Designing a minibinder against a transcriptional repressor from Nanchangia anserum

The target was a transcriptional repressor from Nanchangia anserum, or possibly one domain of it.

Target sequence: MAATRKTRQRSAVERLLNDSTEFLSAQHIHHRLIHEGTSIGLATVYRNLTALADAHLVDVIHNQDGEALYRRCQHQESPHYHLICRSCGMTRDVADEAVETQLERLFAEHGFAEAEHSADLFGLCTSCADSDDS

The starting binder had 82 residues, with two helices joined by a loop.

Starting sequence: SRAIRETKRQLREVIRIRQALAEMAGPVPNYDEPGEGEGEEDRRERERLAAEAEALLEVLGRLLEEAFAMMDRLKARLAALQ

The two are predicted to dock like this:
């Protein structure tokens, strides 16, 4: 009896998030867990995701439909930016030294040190921006 | 166009309801771990609270699934109207 049902459920949610670099909805996470044979209800998925977010282990954003999307936090990695479509959630990870340099200058000009070099930047992907039928 | 706007309004309302249900599920306490110095009466109370939390999560889960099903139907209707 080394693990309870709830411990296995939390571990399954954590594993799935650790294996992904994309923001995923709770419904997508739930669907994958069910497909893999994990017995877990959708509300329990939300409870586990909320606990992980409260512990600062998961980042949360909201797409254009207001649906929360979740991803494992990356606190100590190289500076990078996430370009996120606010309509469909498509994400591109980019890095840009010139942007980082300007952010450092901006922080210093306003009396801040130890600037974080990671940010979520929202726009529309070309597909969503060009579409009038979505 | 009135049908499209009304369907979009309905979809936004169901999305709001789904978000509220998700927010209700998040703070439901986890009673799996005994507290320090837990006696028999404390254990009985913890187990009773755990059963109540599980029942609440089951109800919220069913409501969430219904909300997502309605969102799917409204999205399909919107696609058909466009």
């Amino acid at each position: 009896m080394a693990a309870t049902r709830k411990t296995r459920q939390r571990s399954a949610v954590e594993r799935l998030l650790n294996d992904s670099t994309e923001f995923l909805s709770a419904q997508h996470i739930h669907h994958r867990l069910i497909h893999e044979g994990t017995s877990i209800g959708l509300a329990t998925v939300y409870r586990n995701l909320t606990a992980l977010a409260d512990a600062h282990l998961v980042d949360v954003i909201h797409n254009q439909d207001g649906e929360a999307l979740y991803r494992r936090c990356q606190h100590q990695e190289s500076p990078h930016y996430h370009l996120i479509c606010r309509s469909c959630g498509m994400t591109r990870d980019v890095a840009d030294e010139a942007v980082e340099t300007q952010l450092e200058r901006l922080f210093a000009e306003h009396g801040f040190a130890e600037a974080e070099h990671s940010a979520d930047l929202f726009g529309l992907c070309t597909s969503c921006a060009d579409s009038d039928d979505s | 166009s009135r049908a499209i706007r009304e369907t979009k309004r309905q979809l936004r309302e169901v999305i709001r309801i789904r978000q509220a249900l998700a927010e209700m599920a998040g703070p439901v306490p986890n009673y799996d771990e005994p507290g320090e110095g837990e006696g028999e009466e404390d254990r009985r109370e913890r187990e009773r609270l755990a059963a109540e939390a599980e029942a609440l999560l089951e109800v919220l889960g069913r409501l969430l699934e219904e909300a997502f099903a309605m969102m799917d139907r409204l999205k399909a209707r919107l696609a058909a109207l466009q």

The site on the target had a helical patch formed by Leu42, Ala43 and Tyr46, with Gln27 nearby. It also included basic residues (Arg5, Lys6 and Arg47) and an acidic stretch (Asp65, Gly66 and Glu67). All structures and binding changes described here were computed, not measured in the lab. Each variant was made from the best design so far, called the incumbent, and compared with it. Mutations always refer to the binder.

1. All told, the Leu57→Phe/Lys75→Leu variant was predicted to bind the target far more weakly. In the binder's second helix, Leu57 had packed against target Ala43 and Arg47, while Lys75 only grazed target Asp65. The variant could not be placed reliably on the target. An aromatic ring may have been too bulky at position 57, but the mutations were not tested separately.

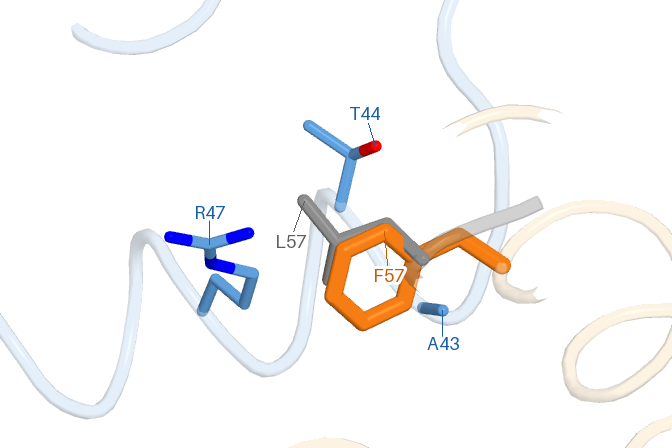
Leu57→Phe beside target Ala43, Thr44 and Arg47, with the old side chain in gray, the new one in orange and target residues in blue. Only one of the repeated predictions is pictured each time, with dashes for its possible hydrogen bonds; the text goes by what most predictions agree on, which may be fewer bonds.

2. The Ala25→Trp/Leu57→Tyr change seemed to hurt predicted binding badly. Binder Ala25, in the first helix, and Leu57 had both rested on target Ala43, and no dependable binding arrangement emerged without them. An alanine on a target lets a partner approach closely, so large rings here could have held the helices away.

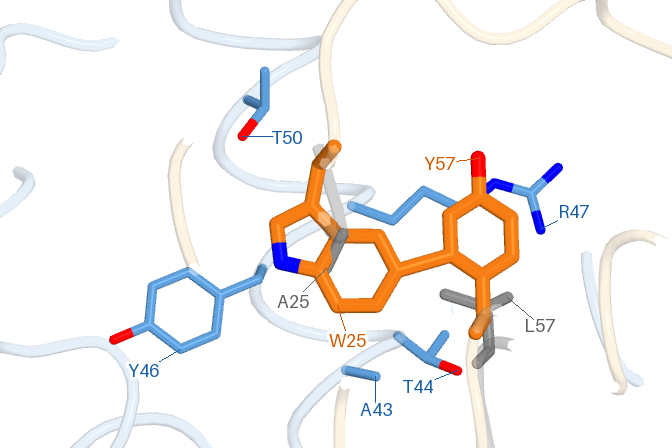
Ala25→Trp/Leu57→Tyr near target Ala43, Tyr46 and Arg47.

3. What was modeled in this case was Gly61→Ser/Leu64→Val, and it appeared to impair predicted binding. In the second helix, Gly61 had scarcely reached target Ala43, whereas serine met target Gly41 and hydrogen-bonded to the backbone of Leu42 and Ala43. Binder Leu64 had covered target Leu42, Ala43 and Tyr46, but the shorter valine kept only Leu42, and binder Leu57 also lost Ala43. New contacts, including binder Phe68 on target Tyr46, apparently did not compensate.

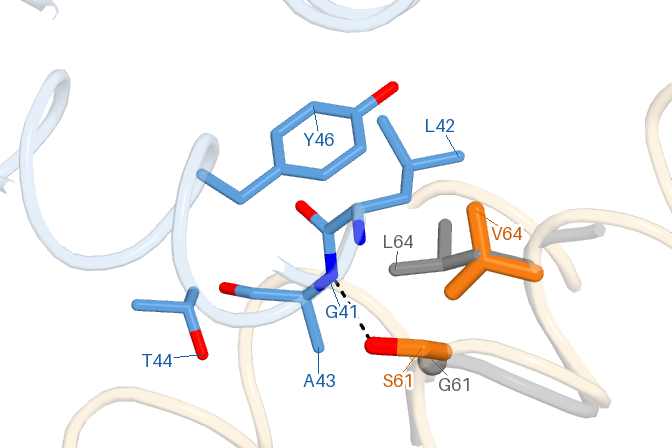
Gly61→Ser/Leu64→Val beside target Gly41, Leu42, Ala43 and Tyr46.

4. The Pro29→Phe/Glu54→Ala variant probably bound less strongly, going by the prediction. The backbone of Pro29, in the binder's loop, had hydrogen-bonded to target Arg47, which phenylalanine only brushed. Glu54, in the second helix, had formed salt bridges with target Arg5 and Lys6, and alanine had neither the charge nor the reach to replace them. Either loss could explain the result, despite binder Asn30 settling against Arg47.

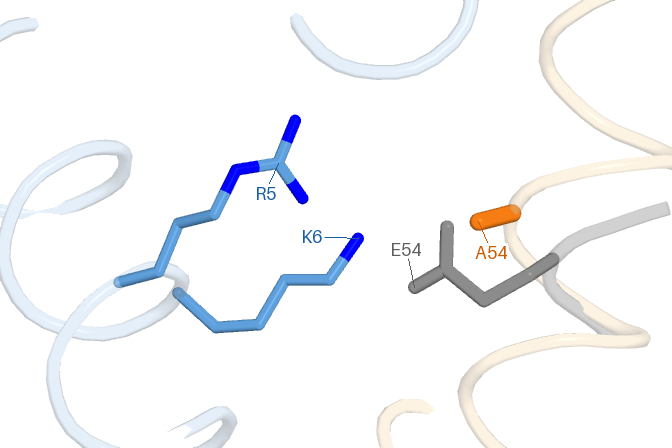
Glu54→Ala with target Arg5 and Lys6.

5. All told, the Pro29→Arg/Leu57→Phe variant was expected to bind much more weakly. Both original residues had engaged target Arg47, and the variant found no convincing position on the target. Arginine would bring positive charge to an already basic surface, and phenylalanine again enlarged position 57. The starting design remained the incumbent.

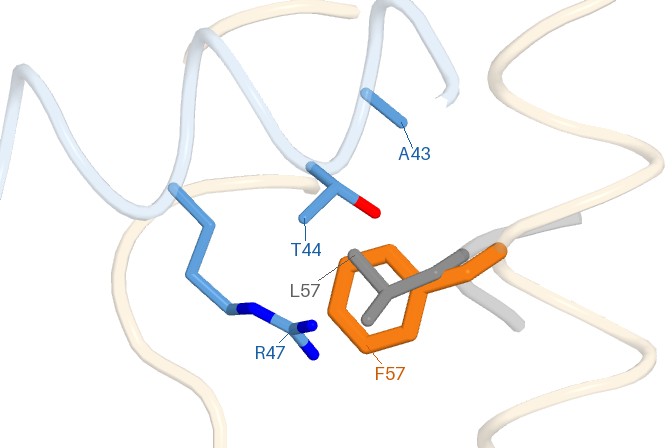
Leu57→Phe with target Ala43, Thr44 and Arg47.

6. The Met70→Glu/Met71→Gln change seemed to help predicted binding. Neither methionine, both in the second helix, had made lasting contact with the target. Glu70 made none either, and Gln71 only skimmed target Asp65. Elsewhere, binder Arg18 gained a hydrogen bond to the backbone of target Gly66, and binder Phe68 gained packing against target Glu67. The benefit may therefore have been indirect, with polar side chains letting the helices settle against the acidic stretch. This variant became the incumbent.

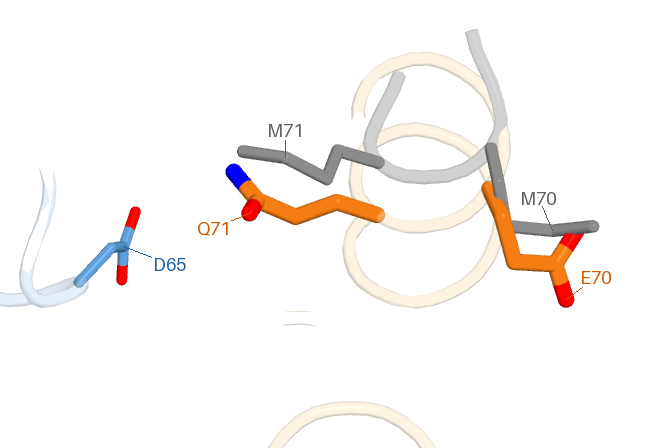
Met70→Glu/Met71→Gln with target Asp65.

7. What was modeled next was Asp32→Trp/Gly61→Asn, and it appeared to weaken predicted binding. In the loop, tryptophan kept Asp32's contact with target Lys6 and added Arg47, but gave up a negative charge. Asn61 met target Gly41 and hydrogen-bonded to the backbone of Leu42. Meanwhile, binder Ile15 lost target Asp65, and binder Arg18 lost its hydrogen bonds to the target backbone at Asp65 and Gly66. As in variant 3, a side chain at position 61 gained local contacts while others slipped, perhaps because the binder shifted.

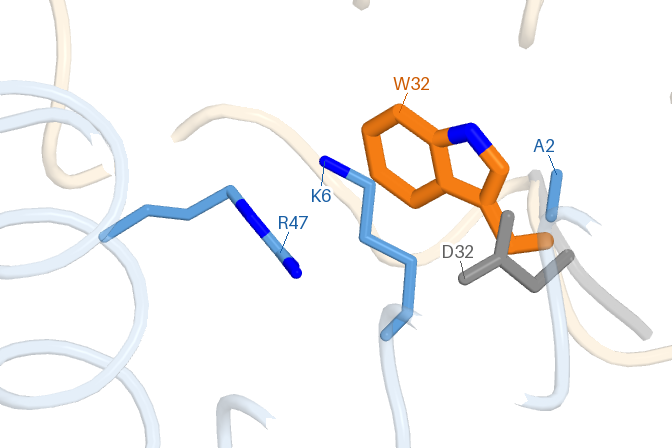
Asp32→Trp with target Ala2, Lys6 and Arg47.

8. The Pro27→Gln/Asn30→Asp variant probably bound more strongly, according to the prediction. Pro27, at the end of the first helix, had made no stable contact, and glutamine just reached target Thr50. In the loop, Asn30 had only grazed target Arg47, whereas aspartate packed against it. A negative charge plausibly suited this basic surface, though removing the proline may also have mattered. Both mutations joined those of variant 6 in the new incumbent.

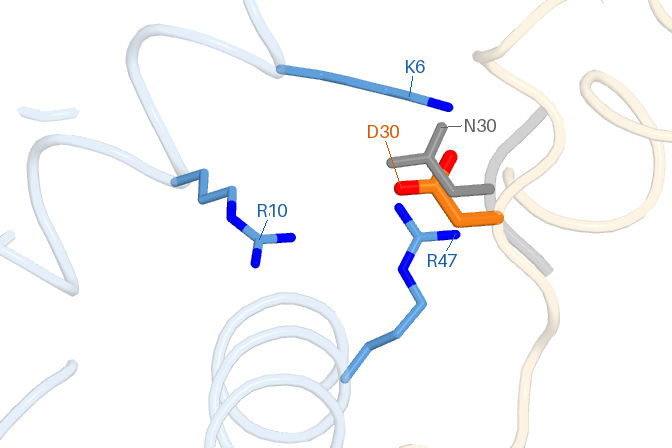
Asn30→Asp with target Lys6, Arg10 and Arg47.

9. All told, the Pro29→Glu/Phe68→Ala variant was predicted to bind far more weakly. Glu29 lost the backbone hydrogen bond to target Arg47, so an acid was not useful everywhere in the loop. Phe68, in the second helix, had spanned target Gln27, Leu42 and Glu67, while alanine made only a faint contact with Gln27. Binder Arg18 traded its bond to the target's Asp65 backbone for a hydrogen bond to Gln27 and a salt bridge with Glu67, which apparently could not offset the losses.

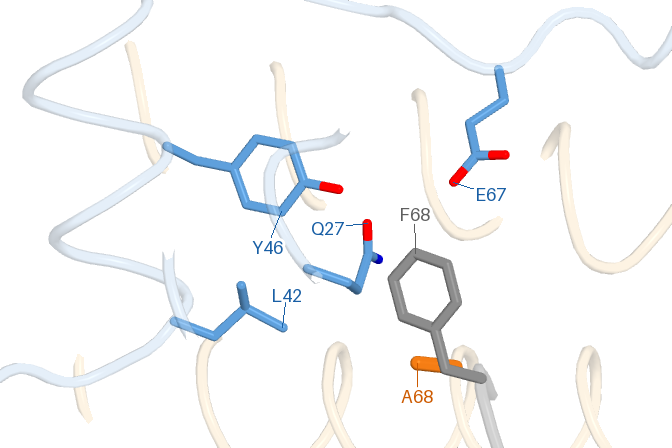
Phe68→Ala with target Gln27, Leu42, Tyr46 and Glu67.

10. The Arg18→His/Leu57→Pro change seemed to hurt predicted binding severely. Arg18, in the first helix, had bonded to the backbone of target Asp65 and lain against Glu67, while Leu57 had covered target Ala43 and Arg47. The variant had no trustworthy bound structure. Histidine is shorter than arginine and mostly uncharged, and proline tends to break a helix, so either could have been responsible.

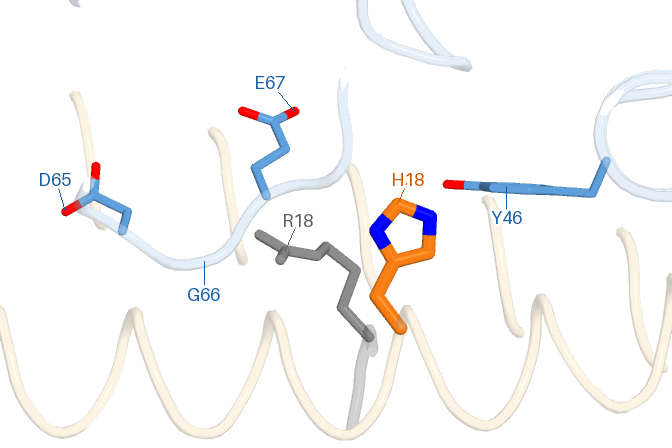
Arg18→His with target Tyr46, Asp65, Gly66 and Glu67.

11. What was modeled here was Leu64→Phe/Phe68→Leu, and it appeared to impair predicted binding greatly. Phe64 touched the same target residues as leucine had: Leu42, Ala43 and Tyr46. Leu68, however, kept only target Gln27, losing Leu42 and Glu67. The swap preserved the binder's composition, which suggested that the placement of the ring mattered more than overall hydrophobicity.

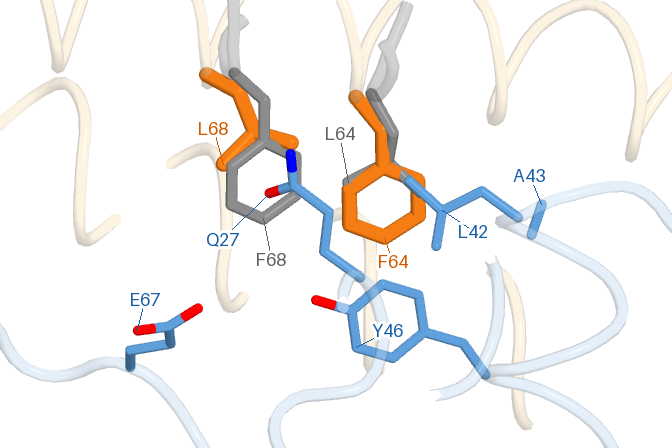
Leu64→Phe/Phe68→Leu with target Gln27, Leu42, Ala43, Tyr46 and Glu67.

12. The Phe68→Met/Lys75→Arg variant probably bound much less strongly, as modeled. Methionine retained target Gln27 and Leu42 but not Glu67. Lys75 had by now formed a salt bridge with target Asp65, and arginine preserved it, although binder Arg18 lost its bond to that residue's backbone. These modest changes did not fully explain so large a drop, but a flexible chain may have been a poor substitute for a flat, rigid ring.

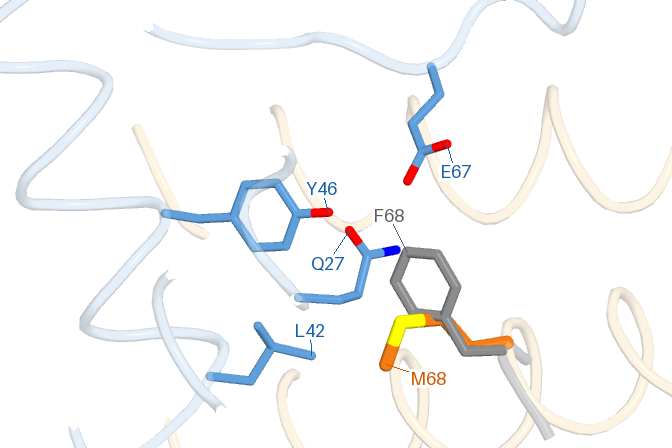
Phe68→Met with target Gln27, Leu42, Tyr46 and Glu67.

13. All told, the Asp30→Ser/Asp32→Gly variant was expected to bind more weakly. The loop aspartates had rested against target Arg47 and Lys6, respectively, and their replacements made only glancing contacts there. The loop thus lost negative charge facing a basic surface, and glycine may also have made it more mobile.

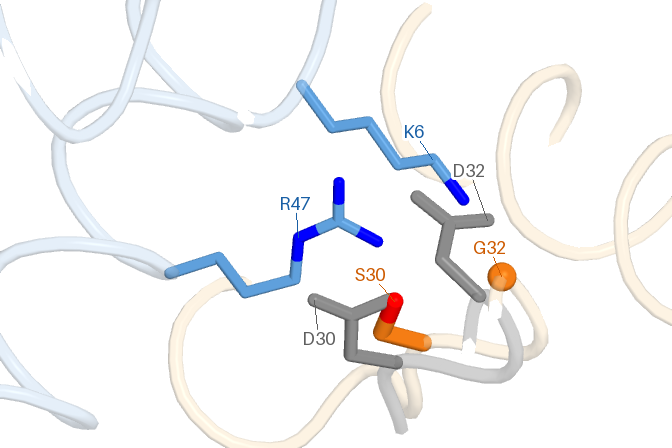
Asp30→Ser/Asp32→Gly with target Lys6 and Arg47.

14. The Gln19→Val/Asp30→Glu change seemed to do essentially nothing to predicted binding. Gln19, in the first helix, had hydrogen-bonded to the backbone of target Gly66, whereas valine only brushed Asp65 and Gly66. Glu30 packed against target Arg47 as aspartate had. Unless opposing effects cancelled, that hydrogen bond was dispensable and either acid served at position 30. The incumbent was retained.

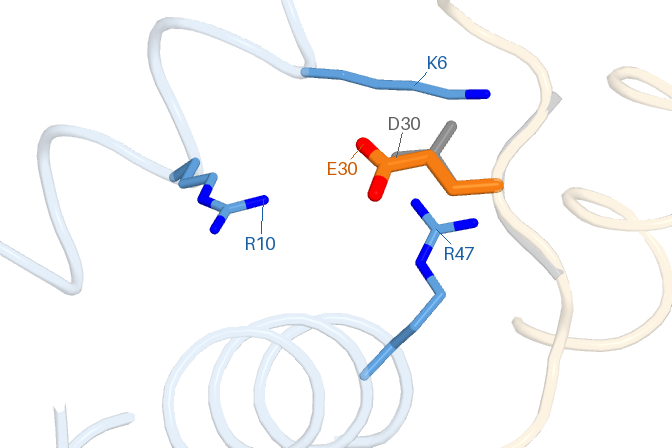
Asp30→Glu with target Lys6, Arg10 and Arg47.

15. What was modeled in this case was Ala22→Asp/Leu57→Phe, and it appeared to impair predicted binding sharply. Ala22, in the first helix, had sat against target Tyr46, and Leu57 against Ala43 and Arg47. The variant's placement was too uncertain to assign contacts. Burying a charge against the tyrosine could have been costly, but Phe57 had accompanied equally poor results with other partners.

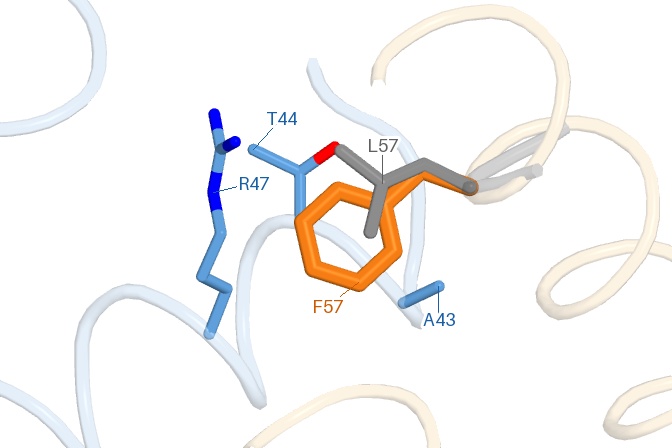
Leu57→Phe, overlaid on the incumbent's pose, with target Ala43, Thr44 and Arg47.

16. The Arg18→Ala/Asp32→His variant probably bound less strongly, by the same kind of prediction. Ala18 no longer held target Asp65 or Glu67, and His32 no longer held target Lys6. Binder Phe68 also lost Glu67, and binder Lys75 lost its salt bridge with Asp65, suggesting that Arg18 had helped organize this end of the interface.

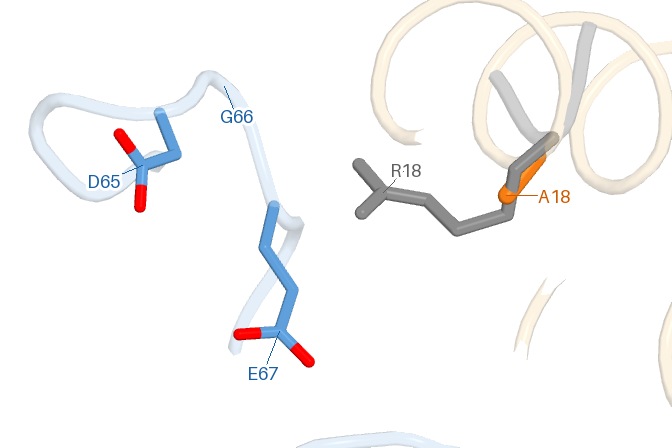
Arg18→Ala with target Asp65, Gly66 and Glu67.

The best design overall was variant 8, carrying Pro27→Gln/Asn30→Asp/Met70→Glu/Met71→Gln. Its interface was modeled with confidence, and its predicted binding was far better than the starting design's.

Final sequence: SRAIRETKRQLREVIRIRQALAEMAGQVPDYDEPGEGEGEEDRRERERLAAEAEALLEVLGRLLEEAFAEQDRLKARLAALQ

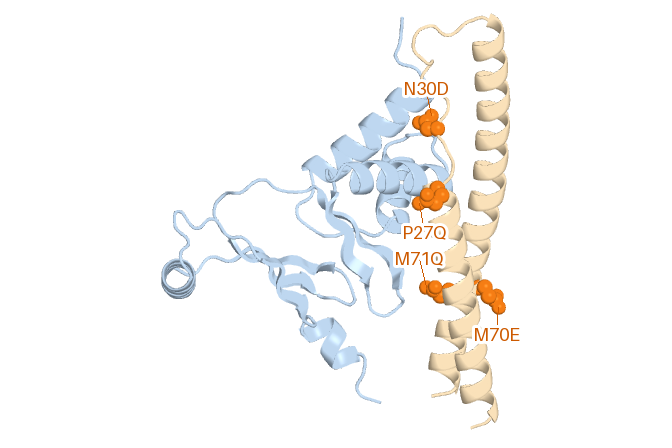
The final complex, with the target in pale blue, the binder in pale orange and the side chains that differ from the start as orange spheres.

Because mutations came in pairs, preferences at single positions remained inferences. The predictions favored a closely fitted hydrophobic center: binder Leu57 on target Ala43 and Arg47, Leu64 on Leu42, Ala43 and Tyr46, and Phe68 on Gln27, Leu42 and Glu67. Small residues at binder positions 22, 25 and 61 went with this fit. Facing the target's Arg5, Lys6 and Arg47, the predictions favored acids at binder positions 30, 32 and 54, with Pro29 presenting its backbone to Arg47. Facing the target's acidic stretch, they favored Arg18 and Lys75, with polar residues at 70 and 71. They argued against aromatics or proline at 57, replacing the ring at 68, enlarging the small residues, and stripping charge from either flank, even when a substitution brought new contacts of its own.